# Reshaping a nanobody against a YybH family protein

The surface this nanobody covered, on a YybH family protein from Saccharopolyspora erythraea, was made mostly of loops, with helical residues alongside. It mixed nonpolar side chains with charges of both signs.

The target sequence was: MAQQADDTAQVRELVESWARAVRDRDLDGILAHHSPDLVFYDVPEPGRFRGLDAYRRSWGEEFFPWFGDSGLFELDELEVTAGPETAFCHCVVRCAGSGPDADPAEQLDVRLTMGLARRGGQWSVVHEHHSVAAD

The starting nanobody was: QVQLVESGGRLVQTGGSLRLSCAASGDTSGIYRMGWFRQAPGKEREFVAAINLLVPMRYYADSVAGRFTISRDNAKNTVALQMNSLKPEDTAIYYCAAVKLTGDGDYEEYWGQGTQVTVSS

In silico complex, binder last:
């Protein structure tokens, strides 16, 4: 239906905007559409984390020192499924660091899943799961 | 519960190289990050380098970037610090550290007893 196609496009743009914020190391942009009650699983640090303070720290303190000024962060095969109140998406994120000690052979293919809910007419990420394949 | 044993510290000349090693033993389940700190006389302990044991991410202090390389040794939960182009200011006791995740996202830090590195002119 027309509304479902519009919701799908909105979620896709939200996720693409988030990826651009990561490439720009824009912490405010990364957090912009994430719920304060976000639950996420991260790659550099195992565990189940909650809230925007933890999310901000994971980017600023863990990811960005490795990522550097010109790291790779690109979405491949982004697929979005949206209903009127909830949505989810999944993709592969190609990541590479550009810091002074980054190894060009240390690229990661990160599996990403997001769960979203509509809050006050706006899409908000309420769950985010990053993983890599086991060795 | 977790024991960290450093090895490799010794006297070397300016411009020389040295490799430190750290092995973790005991209840090592849940260790996801290991690294090195150093403390020179009269100074506070400072971060040197760390490696994530789950993904290939490495972190360096600005003062050692490009000269030191942290790597995972062949043995599980063992890390090495290759130190090249050593300078007198690298003289310090080098401590191995490990971070272990416990339940509910809490962290425990473990420290070795240290190994002395001395860089002479």
């Amino acid at each position: 239906m027309a509304q479902q196609a519009d919701d799908t496009a909105q979620v896709r743009e939200l996720v693409e905007s988030w990826a651009r914020a990561v490439r720009d190391r824009d912490l405010d942009g990364i957090l912009a559409h994430h719920s304060p009650d976000l639950v996420f699983y991260d790659v550099p640090e195992p565990g189940r984390f909650r809230g925007l303070d933890a999310y901000r720290r994971s980017w600023g303190e863990e990811f960005f020192p490795w990522f550097g000024d010109s790291g790779l962060f690109e979405l491949d095969e982004l697929e979005v499924t949206a209903g009127p109140e909830t949505a989810f998406c999944h993709c592969v994120v190609r990541c590479a660091g550009s810091g002074p000690d980054a190894d060009p052979a240390e690229q990661l293919d990160v599996r990403l899943t997001m769960g979203l809910a509509r809050r006050g007419g706006q899409w908000s990420v309420v769950h985010e799961h990053h993983s890599v394949a086991a060795d | 519960q977790v024991q960290l044993v450093e090895s490799g510290g010794r006297l070397v000349q300016t411009g020389g190289s040295l490799r430190l090693s750290c092995a973790a033993s005991g209840d090592t389940s849940g260790i996801y990050r290991m690294g090195w700190f150093r403390q020179a006389p009269g100074k506070e302990r400072e971060f040197v380098a760390a490696i994530n044991l789950l993904v290939p991410m490495r972190y360096y202090a600005d003062s050692v970037a490009g000269r030191f390389t942290i790597s995972r040794d062949n043995a599980k939960n063992t890390v090495a610090l290759q130190m090249n182009s050593l300078k007198p200011e690298d003289t310090a006791i080098y401590y191995c550290a490990a971070v272990k995740l416990t339940g509910d996202g809490d962290y425990e830090e473990y420290w070795g007893q240290g190994t002395q590195v001395t860089v002479s002119s």

All structures and outcomes here were computed predictions, and none was confirmed by experiment. Numbering runs sequentially along each chain, without an antibody scheme. Each round began from the parent, the best design up to that point, and every substitution was in the binder.

## Round 1: D to N at position 104, G to E at 105

This CDR3 pair was predicted to bind more tightly than the starting design and was kept. Neither old residue had steadily touched the target. Now N104 lay against target R48 with a backbone-to-backbone hydrogen bond, and E105 formed salt bridges with target R48 and R50. Moving the negative charge along by one residue plausibly suited these arginines.

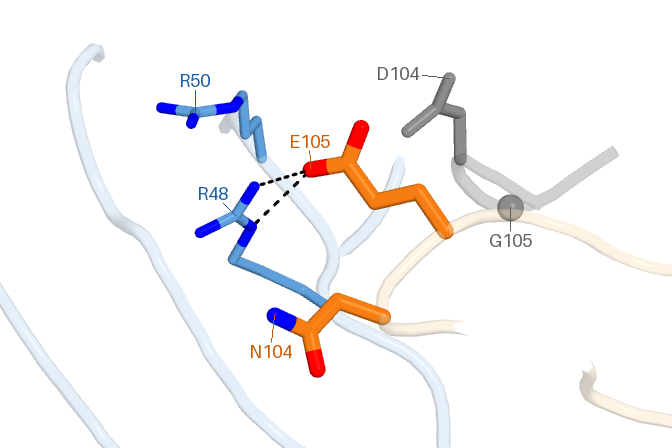
G to E at 105 and D to N at 104, with old side chains gray, new ones orange, and target R48 and R50 blue. Each close-up shows one of several predicted models, with close polar atoms joined by dashes; the text goes by what most predictions agree on, which may be fewer bonds.

## Round 2: N to D at position 52, P to R at 56, R to H at 58

These CDR2 substitutions scored far below the parent and were dropped. N52 had hydrogen-bonded to the backbone of target P44, P56 had rested on target E106 and L108, and R58 had formed a salt bridge with that same glutamate. The variant had no reliable pose, though histidine, being mostly neutral, would probably replace arginine poorly.

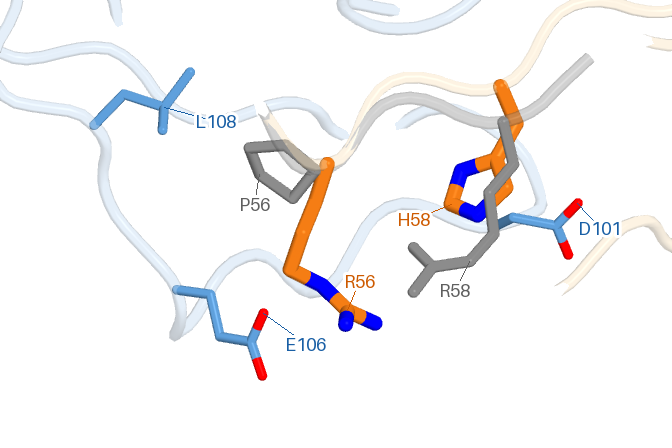
P to R at 56 and R to H at 58, with target D101, E106 and L108.

## Round 3: K to R at position 100

The modelled interaction got stronger, and R100 was carried forward. Neither side chain at this CDR3 position steadily touched the target, so the effect was presumably indirect. Elsewhere, binder Y59 gained packing against target P65 and W66, and binder G66 a backbone hydrogen bond to target D101, while CDR3 lost some contacts with target R48.

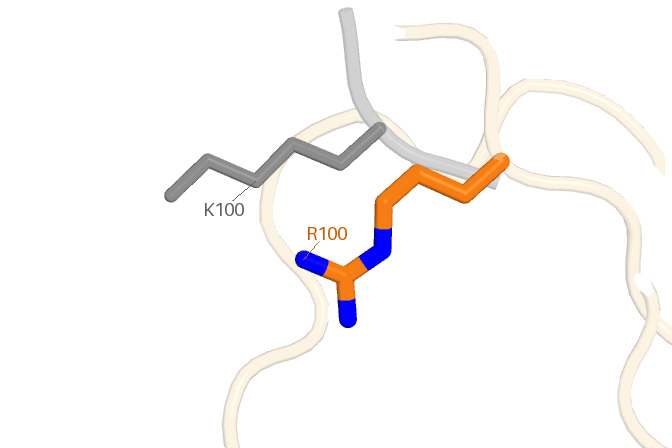
K to R at 100, with no target residue near enough to draw.

## Round 4: Y to F at position 32, R to K at 33, L to A at 101, Y to T at 107

Together these were predicted to stabilize the complex, and all were kept. In CDR1, F32 still lay against target E45 and P46 but lacked tyrosine's hydrogen bond to E45, and K33 preserved the salt bridge to target E62. In CDR3, A101 retained only target P46 among leucine's partners, while T107 gave up hydrogen bonds to target E45 and R57.

Those losses did not explain the gain. Smaller side chains may have let the loops settle, since binder N52 and V55 gained packing against target P44.

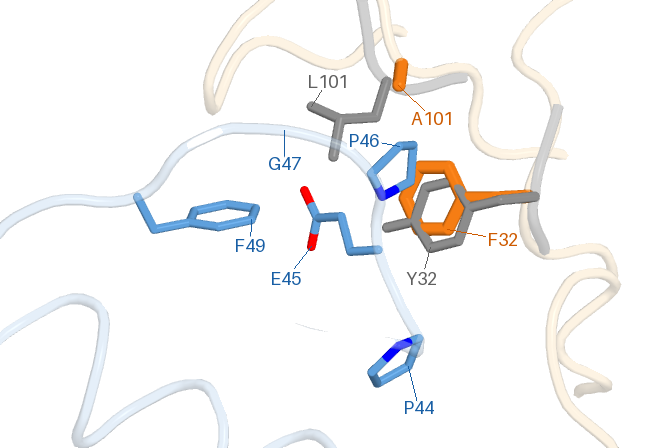
Y to F at 32 and L to A at 101, with target P44, E45, P46, G47 and F49.

## Round 5: F to L at position 32, P to V at 56, Y to G at 59, E to I at 105

This variant was predicted to bind far more weakly and was set aside. It could not be placed with confidence. Glycine removed the ring that had covered target P65 and W66, a plausible cost, but the residues facing target P46, L108 and F49 changed too.

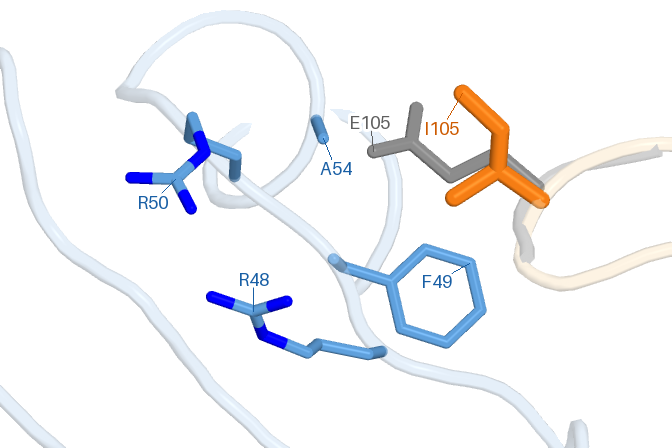
E to I at 105, laid onto the parent's pose, with target R48, F49, R50 and A54.

## Round 6: N to S at position 52, V to P at 55, Y to W at 59

This CDR2 set scored above the parent and replaced it. S52 stayed against target P44 without asparagine's hydrogen bond. P55 met the same nonpolar patch as valine: target V43, P44, L108 and V132. W59 kept tyrosine's contacts and also reached target P44.

Nearby, binder L54 shifted from target P46 to V132 and A134, and binder P56 left target E106 and L108. A stiffer loop or a broader ring may have helped, but neither was tested alone.

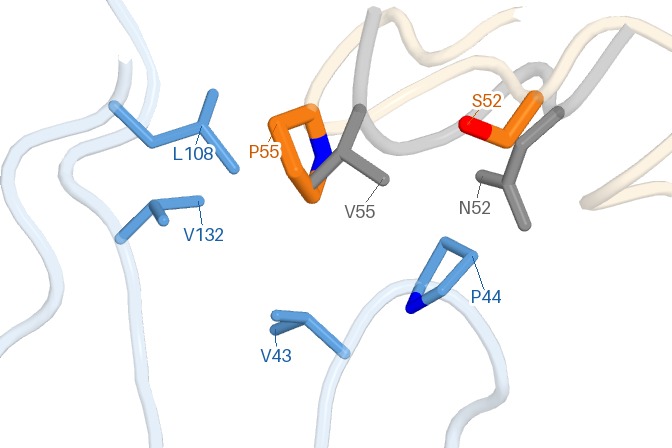
V to P at 55 and N to S at 52, with target V43, P44, L108 and V132.

## Round 7: P to V at position 55, R to K at 58, N to D at 104, E to D at 105

The modelled interaction got weaker, so the parent stayed. V55 and D104 preserved the old contacts. However, K58 lost arginine's salt bridges to target D103 and E106, and D105 traded those with target R48 and R50 for contact with F49. Keeping the charge while shortening the side chain may have cost reach.

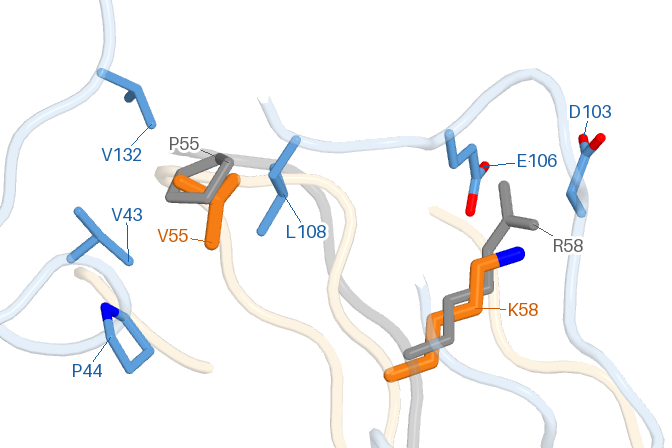
P to V at 55 and R to K at 58, with target V43, P44, D103, E106, L108 and V132.

## Round 8: P to W at position 55, R to K at 58, E to L at 105, T to S at 107

These were predicted to destabilize the complex greatly and were discarded. No dependable pose emerged. Tryptophan may have crowded the patch around target V43 and P44, and leucine could not reproduce glutamate's salt bridges to target R48 and R50.

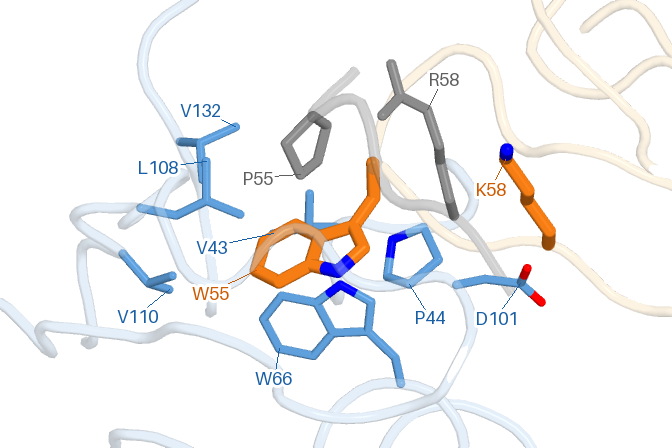
P to W at 55 and R to K at 58, with target V43, P44, W66, D101, L108, V110 and V132.

## Round 9: S to K at position 52, P to A at 55

The pair scored far below the parent and went no further. Both old residues had touched target P44, and the variant's placement was uncertain. A long, charged lysine may have fitted badly there, while alanine offered less nonpolar surface than proline.

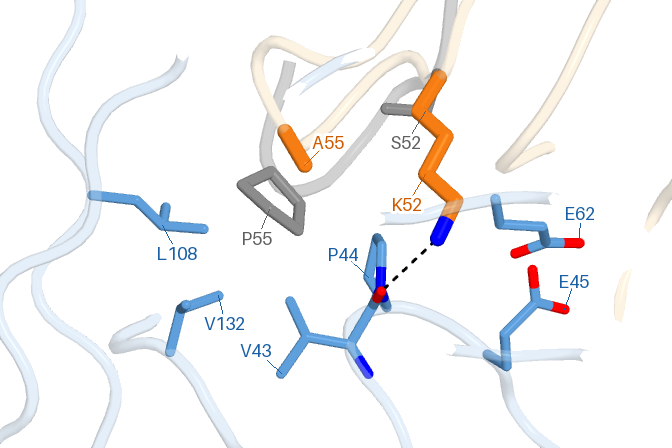
S to K at 52 and P to A at 55, with target V43, P44, E45, E62, L108 and V132.

## Round 10: I to V at position 31, P to V at 55, W to Y at 59, T to S at 107

Predicted binding was much weaker, and the parent stood. V55 lost target L108 and V132, and Y59 touched only target E62. Position 31 had no steady contact either way, and S107 lost a faint one with target E45. Since V55 and Y59 had served in earlier parents, their effect probably depended on the surrounding sequence.

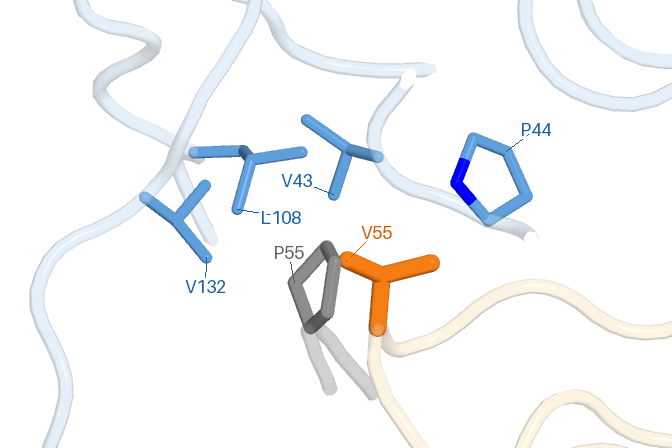
P to V at 55, with target V43, P44, L108 and V132.

## Round 11: S to F at position 29, V to I at 99, T to I at 102, D to E at 106

This variant was predicted to bind more tightly and became the parent. None of these CDR1 and CDR3 positions steadily touched the target before or after. Nearby, binder N104 gained packing against target R48, while binder E105 lost its salt bridge to that arginine and met target F49. The contacts offered no clear explanation.

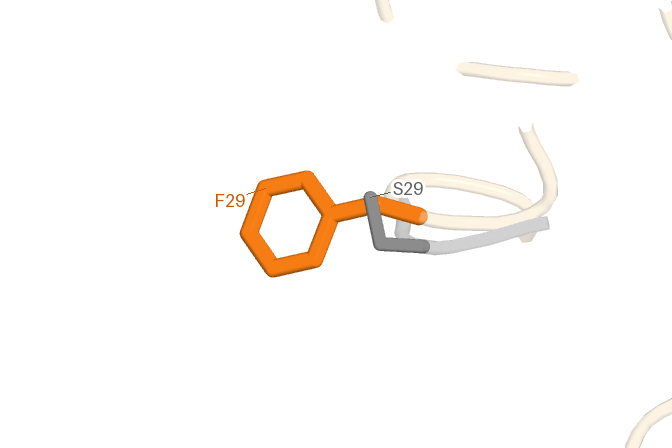
S to F at 29, with no target residue near enough to draw.

## Round 12: F to L at position 32, P to S at 55, N to I at 104

The modelled interaction got far weaker, and nothing was kept. The old residues had met target P46, P44 and R48, respectively, but the variant gave no trustworthy pose. Losing the aromatic ring, or putting polar serine on a nonpolar patch, could have contributed.

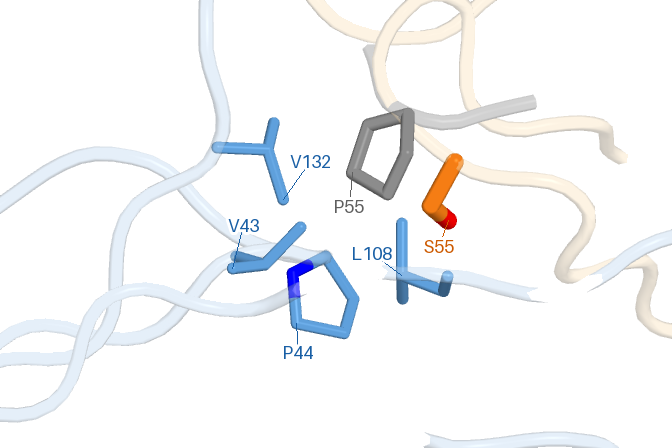
P to S at 55, with target V43, P44, L108 and V132.

## Round 13: M to V at position 57

This lone CDR2 substitution scored far below the parent and was dropped. Methionine had spanned target W66 and L108, whereas valine reached only W66 and was probably too short. New contacts, from binder F32 to target P44 and binder A65 to target P100, did not compensate.

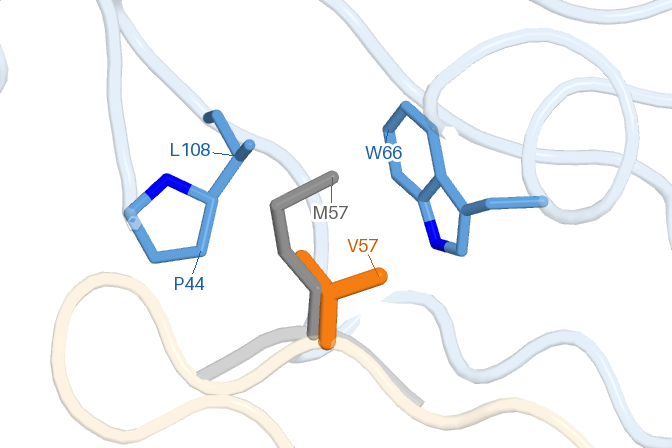
M to V at 57, with target P44, W66 and L108.

## Round 14: M to L at position 57

Leucine was predicted to bind more weakly, so methionine stayed. It touched both target W66 and L108, which may be why it cost less than valine. The remaining gap suggested that methionine's flexible, unbranched chain fitted better, though the contacts alone did not show this.

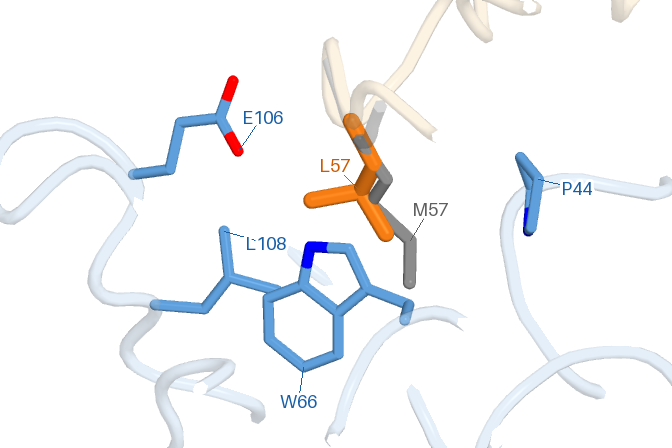
M to L at 57, with target P44, W66, E106 and L108.

## Round 15: F to E at position 32, L to A at 54, E to K at 105

This set was predicted to destabilize the complex severely and was not retained. Without a credible pose, the causes could only be inferred. E32 would put an acid near target E45, K105 a base near target R48 and R50, and A54 would shorten the reach toward target V132 and A134.

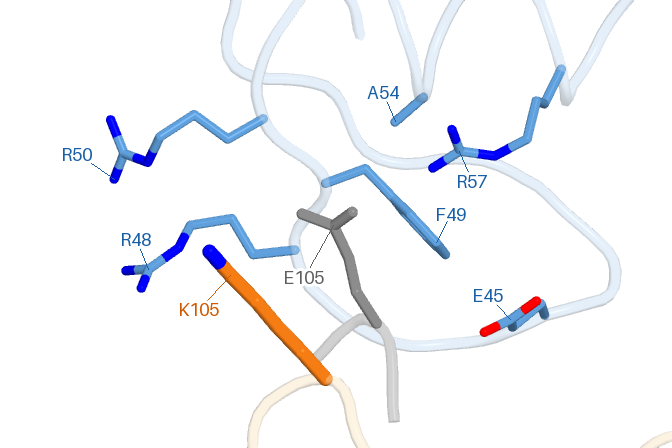
E to K at 105, laid onto the parent's pose, with target E45, R48, F49, R50, A54 and R57.

## Round 16: K to H at position 33, N to Y at 104

The pair scored far below the parent, which stayed. The variant could not be positioned reliably. Histidine would probably weaken the salt bridge to target E62, and tyrosine may have been too bulky where asparagine had bonded to the backbone of target R48.

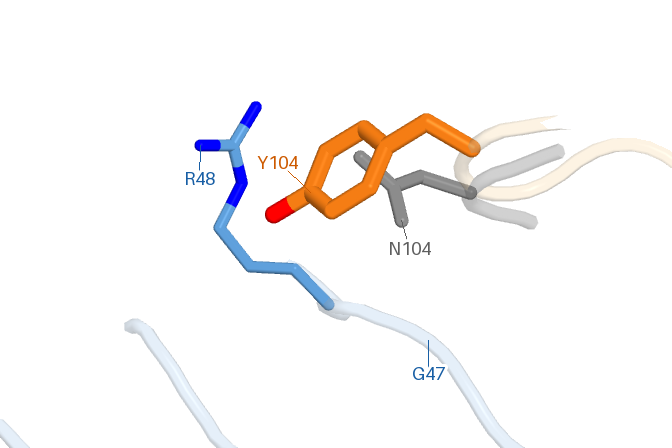
N to Y at 104, laid onto the parent's pose, with target G47 and R48.

## Round 17: S to I at position 52

This substitution alone made the modelled interaction far weaker, and serine remained. Serine had sat against target P44, while isoleucine yielded no convincing pose. As asparagine had also been accommodated, the site appeared to prefer a compact, neutral, polar residue.

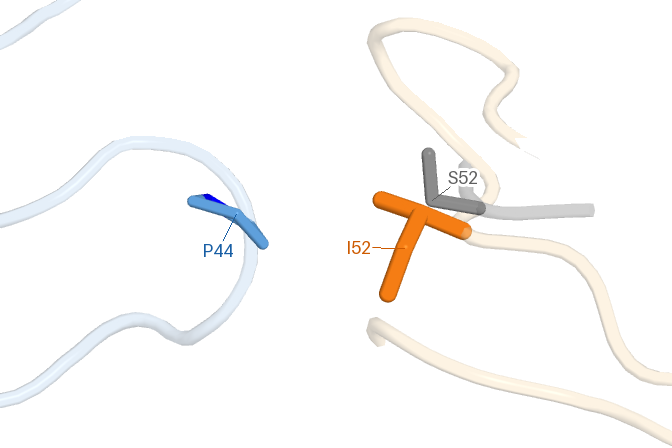
S to I at 52, with target P44.

## The accumulated substitutions

The best design came from round 11 and carried the substitutions of rounds 1, 3, 4, 6 and 11. It was predicted to bind far more tightly than the starting nanobody.

Its sequence was: QVQLVESGGRLVQTGGSLRLSCAASGDTFGIFKMGWFRQAPGKEREFVAAISLLPPMRWYADSVAGRFTISRDNAKNTVALQMNSLKPEDTAIYYCAAIRAIGNEETEEYWGQGTQVTVSS

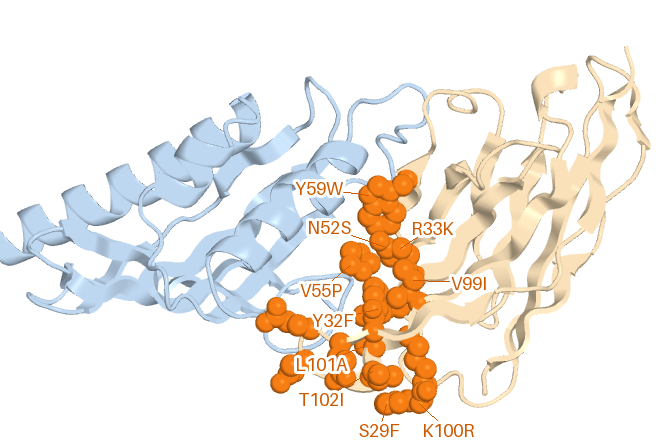
The final complex, with the target pale blue, the binder pale orange, and side chains that differ from the start as orange spheres.

The predictions favored a largely nonpolar CDR2 face: P55 on target V43, P44, L108 and V132, L54 on target V132 and A134, and W59 over target P65 and W66. Single substitutions gave the clearest support to a long, flexible M57 across target W66 and L108, and a small S52 beside target P44. They also supported binder R100, away from the interface.

Around that face, on evidence from combined substitutions, the predictions favored an aromatic residue at 32 against target E45 and P46, positive K33 and R58 opposite target E62 and E106, and polar N104 and acidic E105 along target R48 to R50. They disfavored branching at 57 and a bulky hydrophobe at 52 and, less certainly, large rings at 55 or 104, lost salt bridges, and like charges placed face to face.